Substitutions in an antibody Fv modelled against an acyl carrier protein

The binder covers a mostly helical surface of an acyl carrier protein from Nostocaceae. Exposed hydrophobic side chains lie among acidic ones there, and a histidine and basic residues sit toward one edge. Structures and outcomes are all computed: each verdict comes from a predicted complex, and none from an assay.

Target sequence: MTQQDIFNTVQAVVAKELANEQQKITLDANLIQDLGADYLDLIAMFQTLEDTFNTKIPHREAKQLVTVQQIVNYINQKVFI

Starting Fv: VH: QVQLVQSGAEVKKPGSSVKVSCKASGGTFSSYLNSWVRQAPGQGLEWMGWIVPMFDKINYAQKFQGRVIITADESSNTAYMELNSLKSEDTAVYYCAKYVVIMVTDGGSITYTQSTIWGQGTMVTVSS VL: DIVLTQTPLSLPVSLGDQASISCRSSQSLVDSKGKIRLHWYLQKPGQSPKLLIYKNYIRASGVPDRFSGSGSGTDFTLKISRVEAEDLGVYFCSQFSYNYPNTFGAGTKLELK

Predicted starting complex, target first:
Amino acid sequence: MTQQDIFNTVQAVVAKELANEQQKITLDANLIQDLGADYLDLIAMFQTLEDTFNTKIPHREAKQLVTVQQIVNYINQKVFI
Amino acid sequence: QVQLVQSGAEVKKPGSSVKVSCKASGGTFSSYLNSWVRQAPGQGLEWMGWIVPMFDKINYAQKFQGRVIITADESSNTAYMELNSLKSEDTAVYYCAKYVVIMVTDGGSITYTQSTIWGQGTMVTVSS
Amino acid sequence: DIVLTQTPLSLPVSLGDQASISCRSSQSLVDSKGKIRLHWYLQKPGQSPKLLIYKNYIRASGVPDRFSGSGSGTDFTLKISRVEAEDLGVYFCSQFSYNYPNTFGAGTKLELK
Repeated sequence: MTQQDIFNTVQAVVAKELANEQQKITLDANLIQDLGADYLDLIAMFQTLEDTFNTKIPHREAKQLVTVQQIVNYINQKVFI
Repeated sequence: QVQLVQSGAEVKKPGSSVKVSCKASGGTFSSYLNSWVRQAPGQGLEWMGWIVPMFDKINYAQKFQGRVIITADESSNTAYMELNSLKSEDTAVYYCAKYVVIMVTDGGSITYTQSTIWGQGTMVTVSS
Repeated sequence: DIVLTQTPLSLPVSLGDQASISCRSSQSLVDSKGKIRLHWYLQKPGQSPKLLIYKNYIRASGVPDRFSGSGSGTDFTLKISRVEAEDLGVYFCSQFSYNYPNTFGAGTKLELK
């Protein structure tokens, strides 16, 4: 899985769970301020990311991921370890 | 598949307290959104509160503020609801519910859908 | 608190009938992004409630396509195009957001005539 594949997949998950058009999901987008997520949206998004990438995202780490870029970086580290 | 198993039925006297447990098992997700809902005999559903440990958030229905304590133990995947100063009108089935996203495969296509998993319920009877 | 008013409270049907259940909210359930915080649950006798439809339009896993939600703002309707025996039970609407206290409607009992 390439870094572009990870970005495209993260972008699709974020668009679906936060009800945004996929082309509006930029790397610097803030999940709450730019994409309008509430707590339920974030929980659903992180669950979908865990299932999609077959990985755990501990709560302490998940709450530090506030932009799309931070999510992509986090997944890259998990996938390439 | 995720399952929620609640502690067994309890018979309590007025003025006492009850603590109901709800243990999650199965599945591979880490959602900790836990909600507590009760249902008195022959009545509808009444929301009591939820806990979202990920964001350090707890919210109680106004009716139960000051009497209910909702906690979660992430290491055991167990949530708890304690209701104090019990009255006869607190006789009800107490449900825990967990909000989850389920991956569904249909015809080789993968989709993600939201669901709510409910425990089996815990009957709490308050009688003198 | 947001009050949800369901009508009717009891809905007698014959199998194969179309059924409609109304849920009216005291406040709009549509947020600034157009997302609807209205959900439907079915509770069969002796069972825990189960999610049927979330965000007004989306069927939960395993829910047949004879179930559909419609409406927006404060007025919502659950429709069952052809009632089957497995559909009998009590239907609850719920508004659900972790930014606000959750509430349930009083329930609508779908039962045989």

Binder residues are always marked VH or VL, and unmarked residues belong to the target. Numbering runs sequentially along each chain, without an antibody numbering scheme. Each mutant is built on and compared with the working design, meaning the best one so far.

1. VL N99D is predicted to be neutral. The asparagine in CDR-L3 only grazes Y39, and the aspartate holds no steady contact, so there seems to be little to lose here. New packing of VH Y32 on Q47 and VH M54 on F46 brings no net gain, and the starting Fv remains the working design.

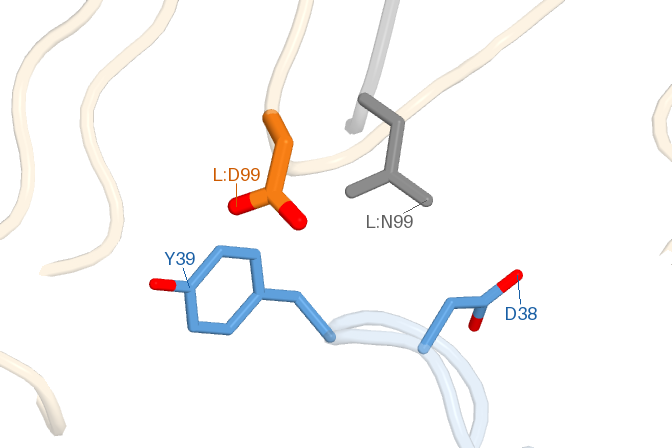
VL N99D near target D38 and Y39, with the old side chain in gray, the new one in orange and target residues in blue. These views use one predicted model apiece and draw its polar contacts as dashes; only those that persist from model to model count as bonds in the text.

2. VL Y98D comes out ahead in the prediction and becomes the working design. The CDR-L3 tyrosine rests against Y39. The aspartate keeps that contact, adds D38 and hydrogen bonds to the Y39 backbone. A carboxylate is a good acceptor for a backbone NH, which may outweigh the repulsion from nearby D38.

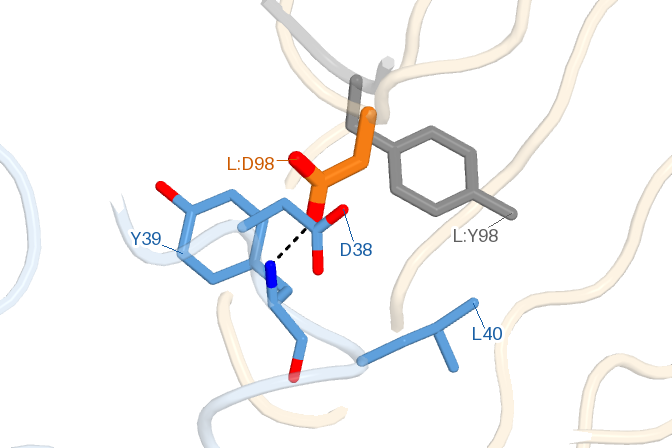
VL Y98D with target D38, Y39 and L40, the old binder overlaid on the new pose.

3. VH Y32D ranks about level with the working design and is not kept. In the current model this CDR-H1 tyrosine has no steady contact, whereas the aspartate touches and hydrogen bonds to H59. VH M54 also reaches A62, and VH E74 and VH V101 bond to H59 and Q47 respectively. The extra contacts do not translate into a better prediction.

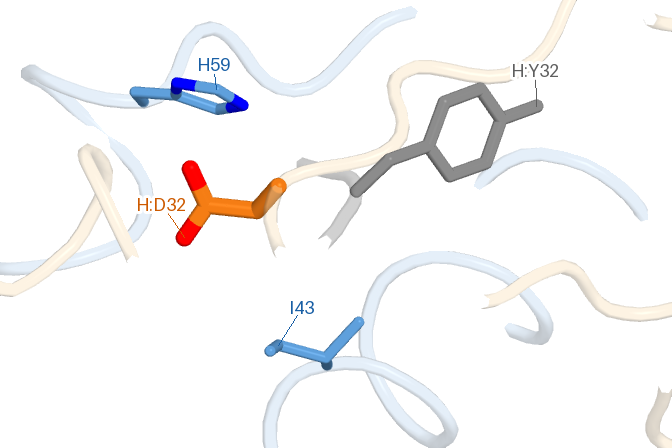
VH Y32D with target I43 and H59, the old binder overlaid on the new pose.

4. VL K55H leaves predicted binding about the same, so the lysine stays. Its salt bridge from CDR-L2 to D41 disappears, and the shorter, mostly uncharged histidine finds no steady partner. The pose shifts, and new VH contacts with Q47, H59 and A62 may make up for the loss.

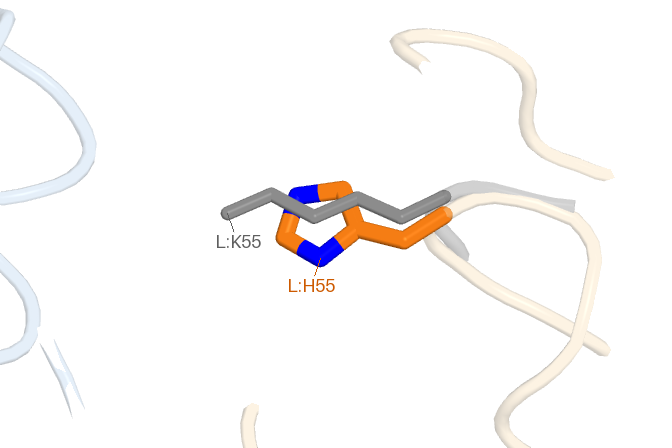
VL K55H, the old binder overlaid on the new pose, with no target residue close enough to draw.

5. VL K35F is neutral in the prediction and is dropped. The CDR-L1 lysine touches G36 and pairs with D41, while the phenylalanine lies against A19 instead. The pose moves, with VH M54 and VH E74 bonding to H59. Either of the VL lysines at D41 therefore seems individually replaceable at this stage.

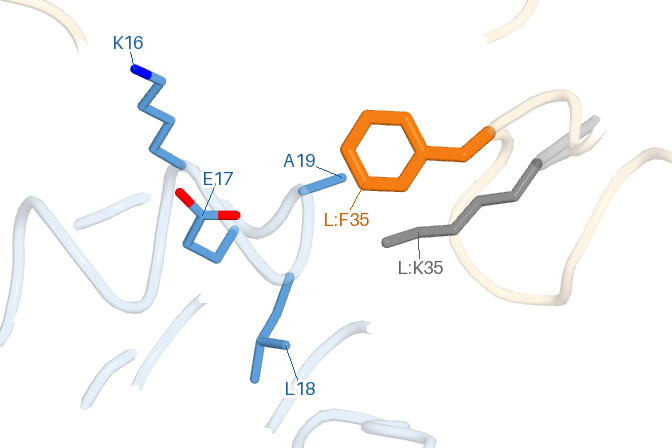
VL K35F with target K16, E17, L18 and A19, the old binder overlaid on the new pose.

6. VH Y112R ranks neither higher nor lower, and the tyrosine is retained. From CDR-H3, the tyrosine lies against Q47 and D51 and hydrogen bonds to D51. Arginine trades this for a salt bridge to D51. Both side chains can donate hydrogen bonds to a carboxylate, so this looks like an even exchange.

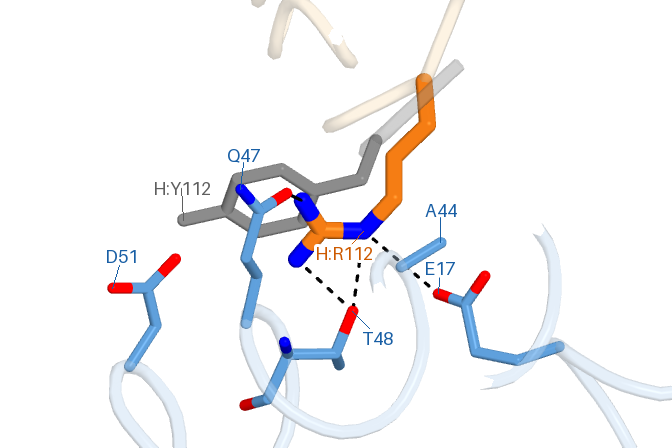
VH Y112R with target E17, A44, Q47, T48 and D51.

7. VL F96I is a far better predicted binder and is carried forward alongside VL Y98D. Both side chains at this CDR-L3 position contact L40, but the pose shifts. VH Y32 now meets I43 and Q47, VH T28 reaches K56, and VH M54 leaves H59. The smaller, branched isoleucine may let the Fv settle more closely while keeping L40 covered, though the local contact alone does not explain so large a gain.

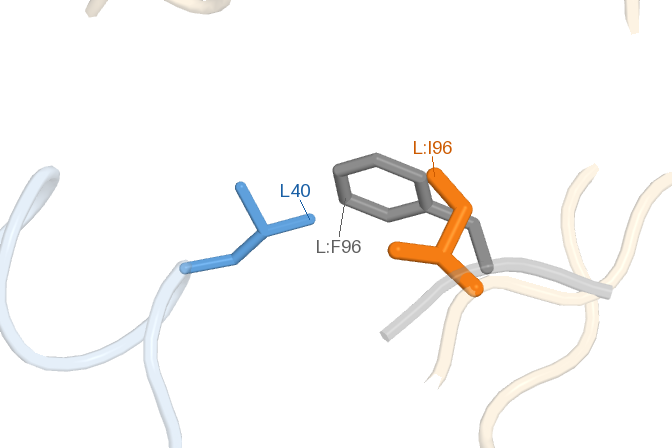
VL F96I with target L40, the old binder overlaid on the new pose.

8. VH Q114R is predicted to strengthen binding and joins the working design. The CDR-H3 glutamine only contacts A44. Arginine keeps that, forms salt bridges with E17 and D41, and hydrogen bonds to the E17 backbone. Its long, positively charged side chain plausibly suits the gap between these acids. VL K35 also gains bonds to the L18 and L35 backbones, while VH T28 and VH M54 lose their packing against K56 and K63.

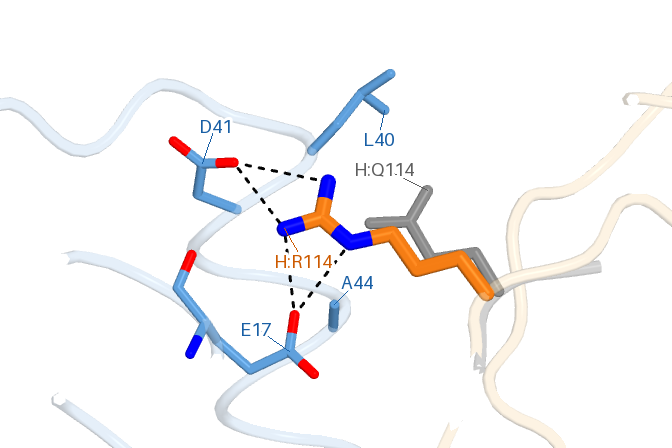
VH Q114R with target E17, L40, D41 and A44.

9. VL S32R makes no real difference to the prediction and is left out. Neither serine nor arginine at this CDR-L1 position contacts the target steadily. Added positive charge apparently does little without an acidic partner in reach.

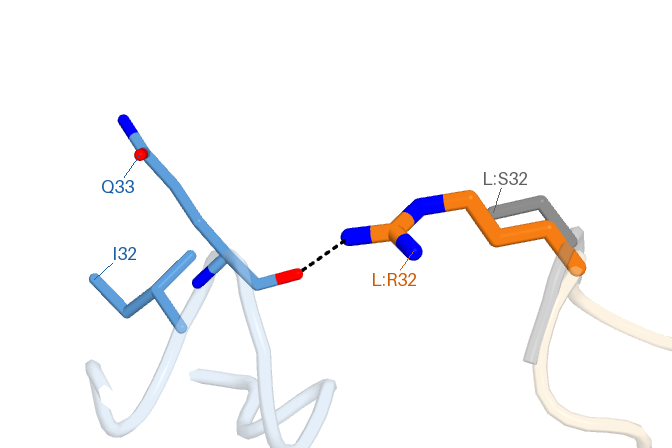
VL S32R with target I32 and Q33.

10. VH Y32F comes out about even and is not adopted. The tyrosine by now nestles against I43, F46, Q47 and H59 and hydrogen bonds to the I57 backbone. Phenylalanine lacks the hydroxyl and keeps none of these contacts steadily. The contacts do not explain why that costs so little.

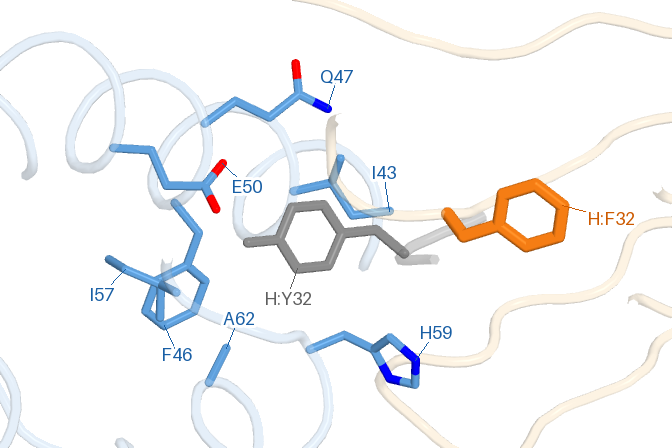
VH Y32F with target I43, F46, Q47, I57 and H59.

11. VH Y99W is predicted to be neutral, so the tyrosine remains. Both aromatics in CDR-H3 cover L40 and use their own backbone to hydrogen bond to Q47. The larger ring finds no new partner, which suggests that tyrosine already supplies enough surface.

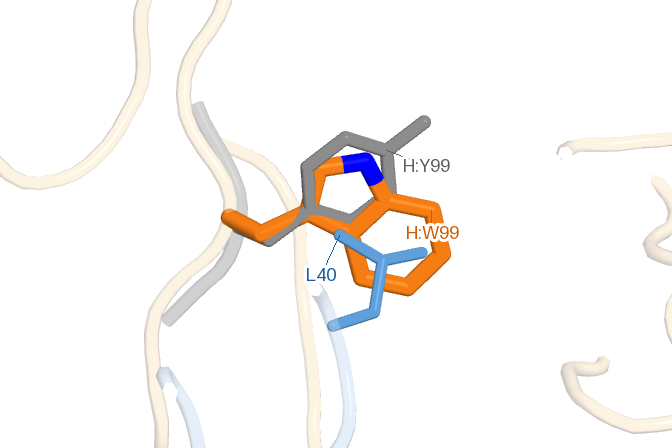
VH Y99W with target L40.

12. VH S30M ranks much the same and is set aside. The CDR-H1 serine brushes Q47, and the methionine brushes H59 instead, with VH M54 also returning to H59. This position seems too peripheral for a longer hydrophobic side chain to bury much surface.

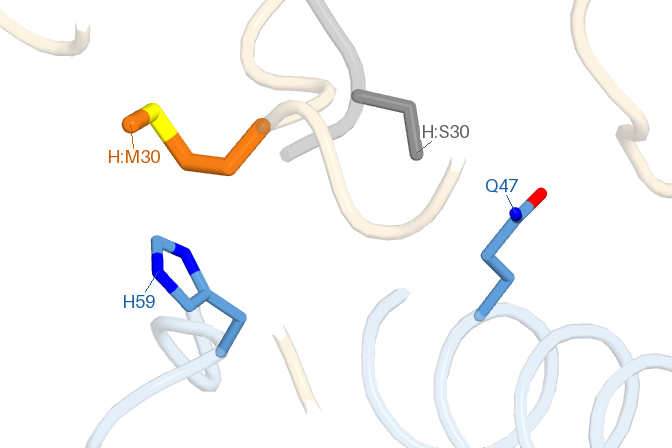
VH S30M with target Q47 and H59.

13. VH Y112W is neither a better nor a poorer predicted binder, and is not kept. Tryptophan reproduces the tyrosine's packing against T48 and D51, its hydrogen bond to D51 and its backbone bond to K16. The indole NH can stand in for a hydroxyl, so, as with arginine, the position still offers D51 a donor.

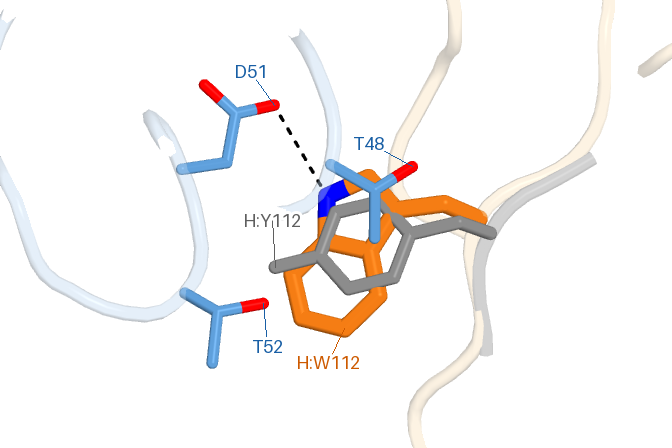
VH Y112W with target T48, D51 and T52.

14. VH S31T has a neutral predicted effect, and the serine stays. In CDR-H1, serine sits against H59, whereas threonine hydrogen bonds to it. An exposed hydrogen bond competes with water, which may be why it adds nothing clear.

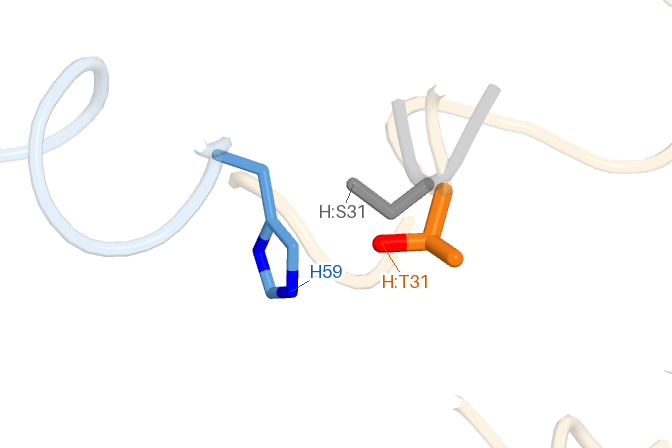
VH S31T with target H59.

15. VL K33I finishes level in the prediction and is dropped. The CDR-L1 lysine only skims Q33, D34 and G36, and isoleucine is just as loosely placed by L35 and G36. VL K35 loses its bonds to the L18 and L35 backbones at no evident cost, hinting that those bonds are not the main benefit of VH Q114R.

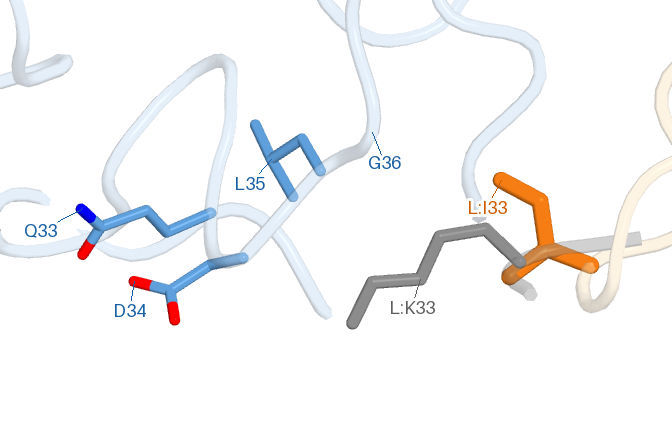
VL K33I with target Q33, D34, L35 and G36.

16. VH D56N is predicted to leave binding essentially unchanged, and the aspartate is retained. Removing the charge reduces a CDR-H2 salt bridge with K63 to a glancing contact. That ion pair, at the rim of the site, probably contributes little.

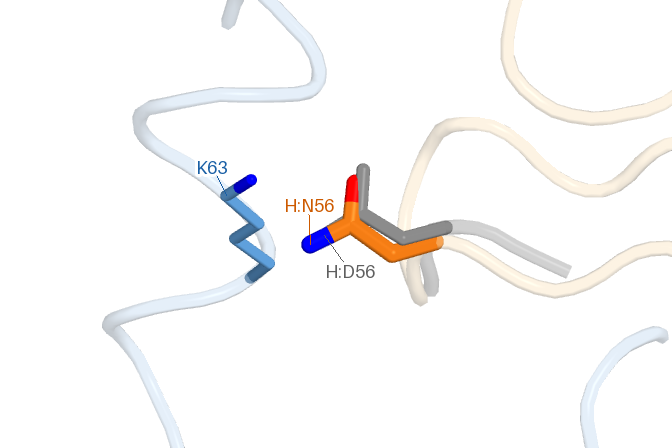
VH D56N with target K63.

17. VH L33M ranks alongside the working design without replacing it. Leucine and methionine both reach I43 from CDR-H1, as expected of similarly sized hydrophobic side chains. Elsewhere VL K55 gains a salt bridge to D38 and VH V52 loses contact with Y39, with no net effect.

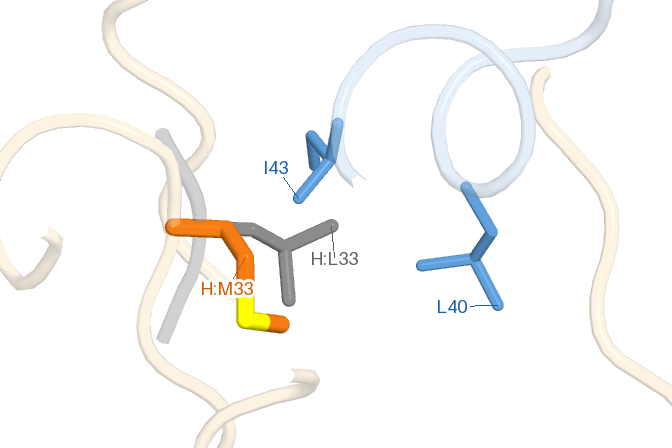
VH L33M with target L40 and I43.

18. VH Y32S is neutral in the prediction and is not carried forward. Serine gives up the tyrosine's broad contact and its bond to the I57 backbone, leaving a light touch on I43. VH S30 may compensate by bonding to E50 and the H59 backbone. With aspartate and phenylalanine also tolerated, this position appears less demanding than its contacts suggest.

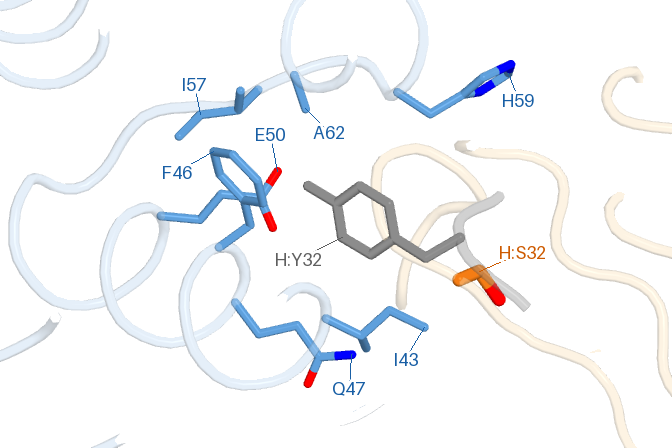
VH Y32S with target I43, F46, Q47, E50, I57 and H59.

The best design overall combines VL Y98D/F96I with VH Q114R. It is a far better predicted binder than the starting Fv, and its interface is modelled with confidence.

Final Fv: VH: QVQLVQSGAEVKKPGSSVKVSCKASGGTFSSYLNSWVRQAPGQGLEWMGWIVPMFDKINYAQKFQGRVIITADESSNTAYMELNSLKSEDTAVYYCAKYVVIMVTDGGSITYTRSTIWGQGTMVTVSS VL: DIVLTQTPLSLPVSLGDQASISCRSSQSLVDSKGKIRLHWYLQKPGQSPKLLIYKNYIRASGVPDRFSGSGSGTDFTLKISRVEAEDLGVYFCSQISDNYPNTFGAGTKLELK

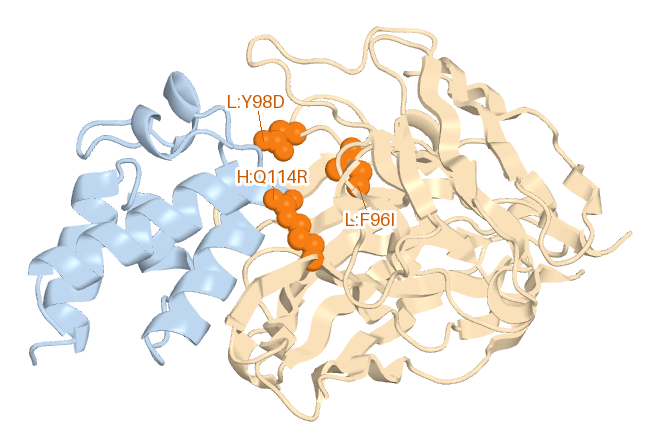
The whole final complex, with the target in pale blue, the binder in pale orange and the side chains that differ from the start as orange spheres.

On this target, the predictions favor hydrophobic cover for Y39, L40, I43 and A44, with well-placed polar groups around it. At L40 they prefer isoleucine to phenylalanine at VL 96, while either tyrosine or tryptophan serves at VH 99. Leucine or methionine at VH 33 suits I43. VH W50, VH V52 and VH F55 surround Y39, although their importance is untested.

Among polar groups, the predictions favor aspartate at VL 98, bonding to the Y39 backbone, and arginine at VH 114, spanning E17 and D41. Every side chain tried at VH 112 can donate a hydrogen bond to D51, and all fare alike.

No substitution here is predicted to be clearly deleterious, so what to avoid is mainly unproductive change: charge with no partner in reach, bigger rings that find no new contact, and fine-tuning around H59 and K63. The predicted gains come from CDR-L3 and CDR-H3 positions facing the D38 to A44 stretch and nearby E17.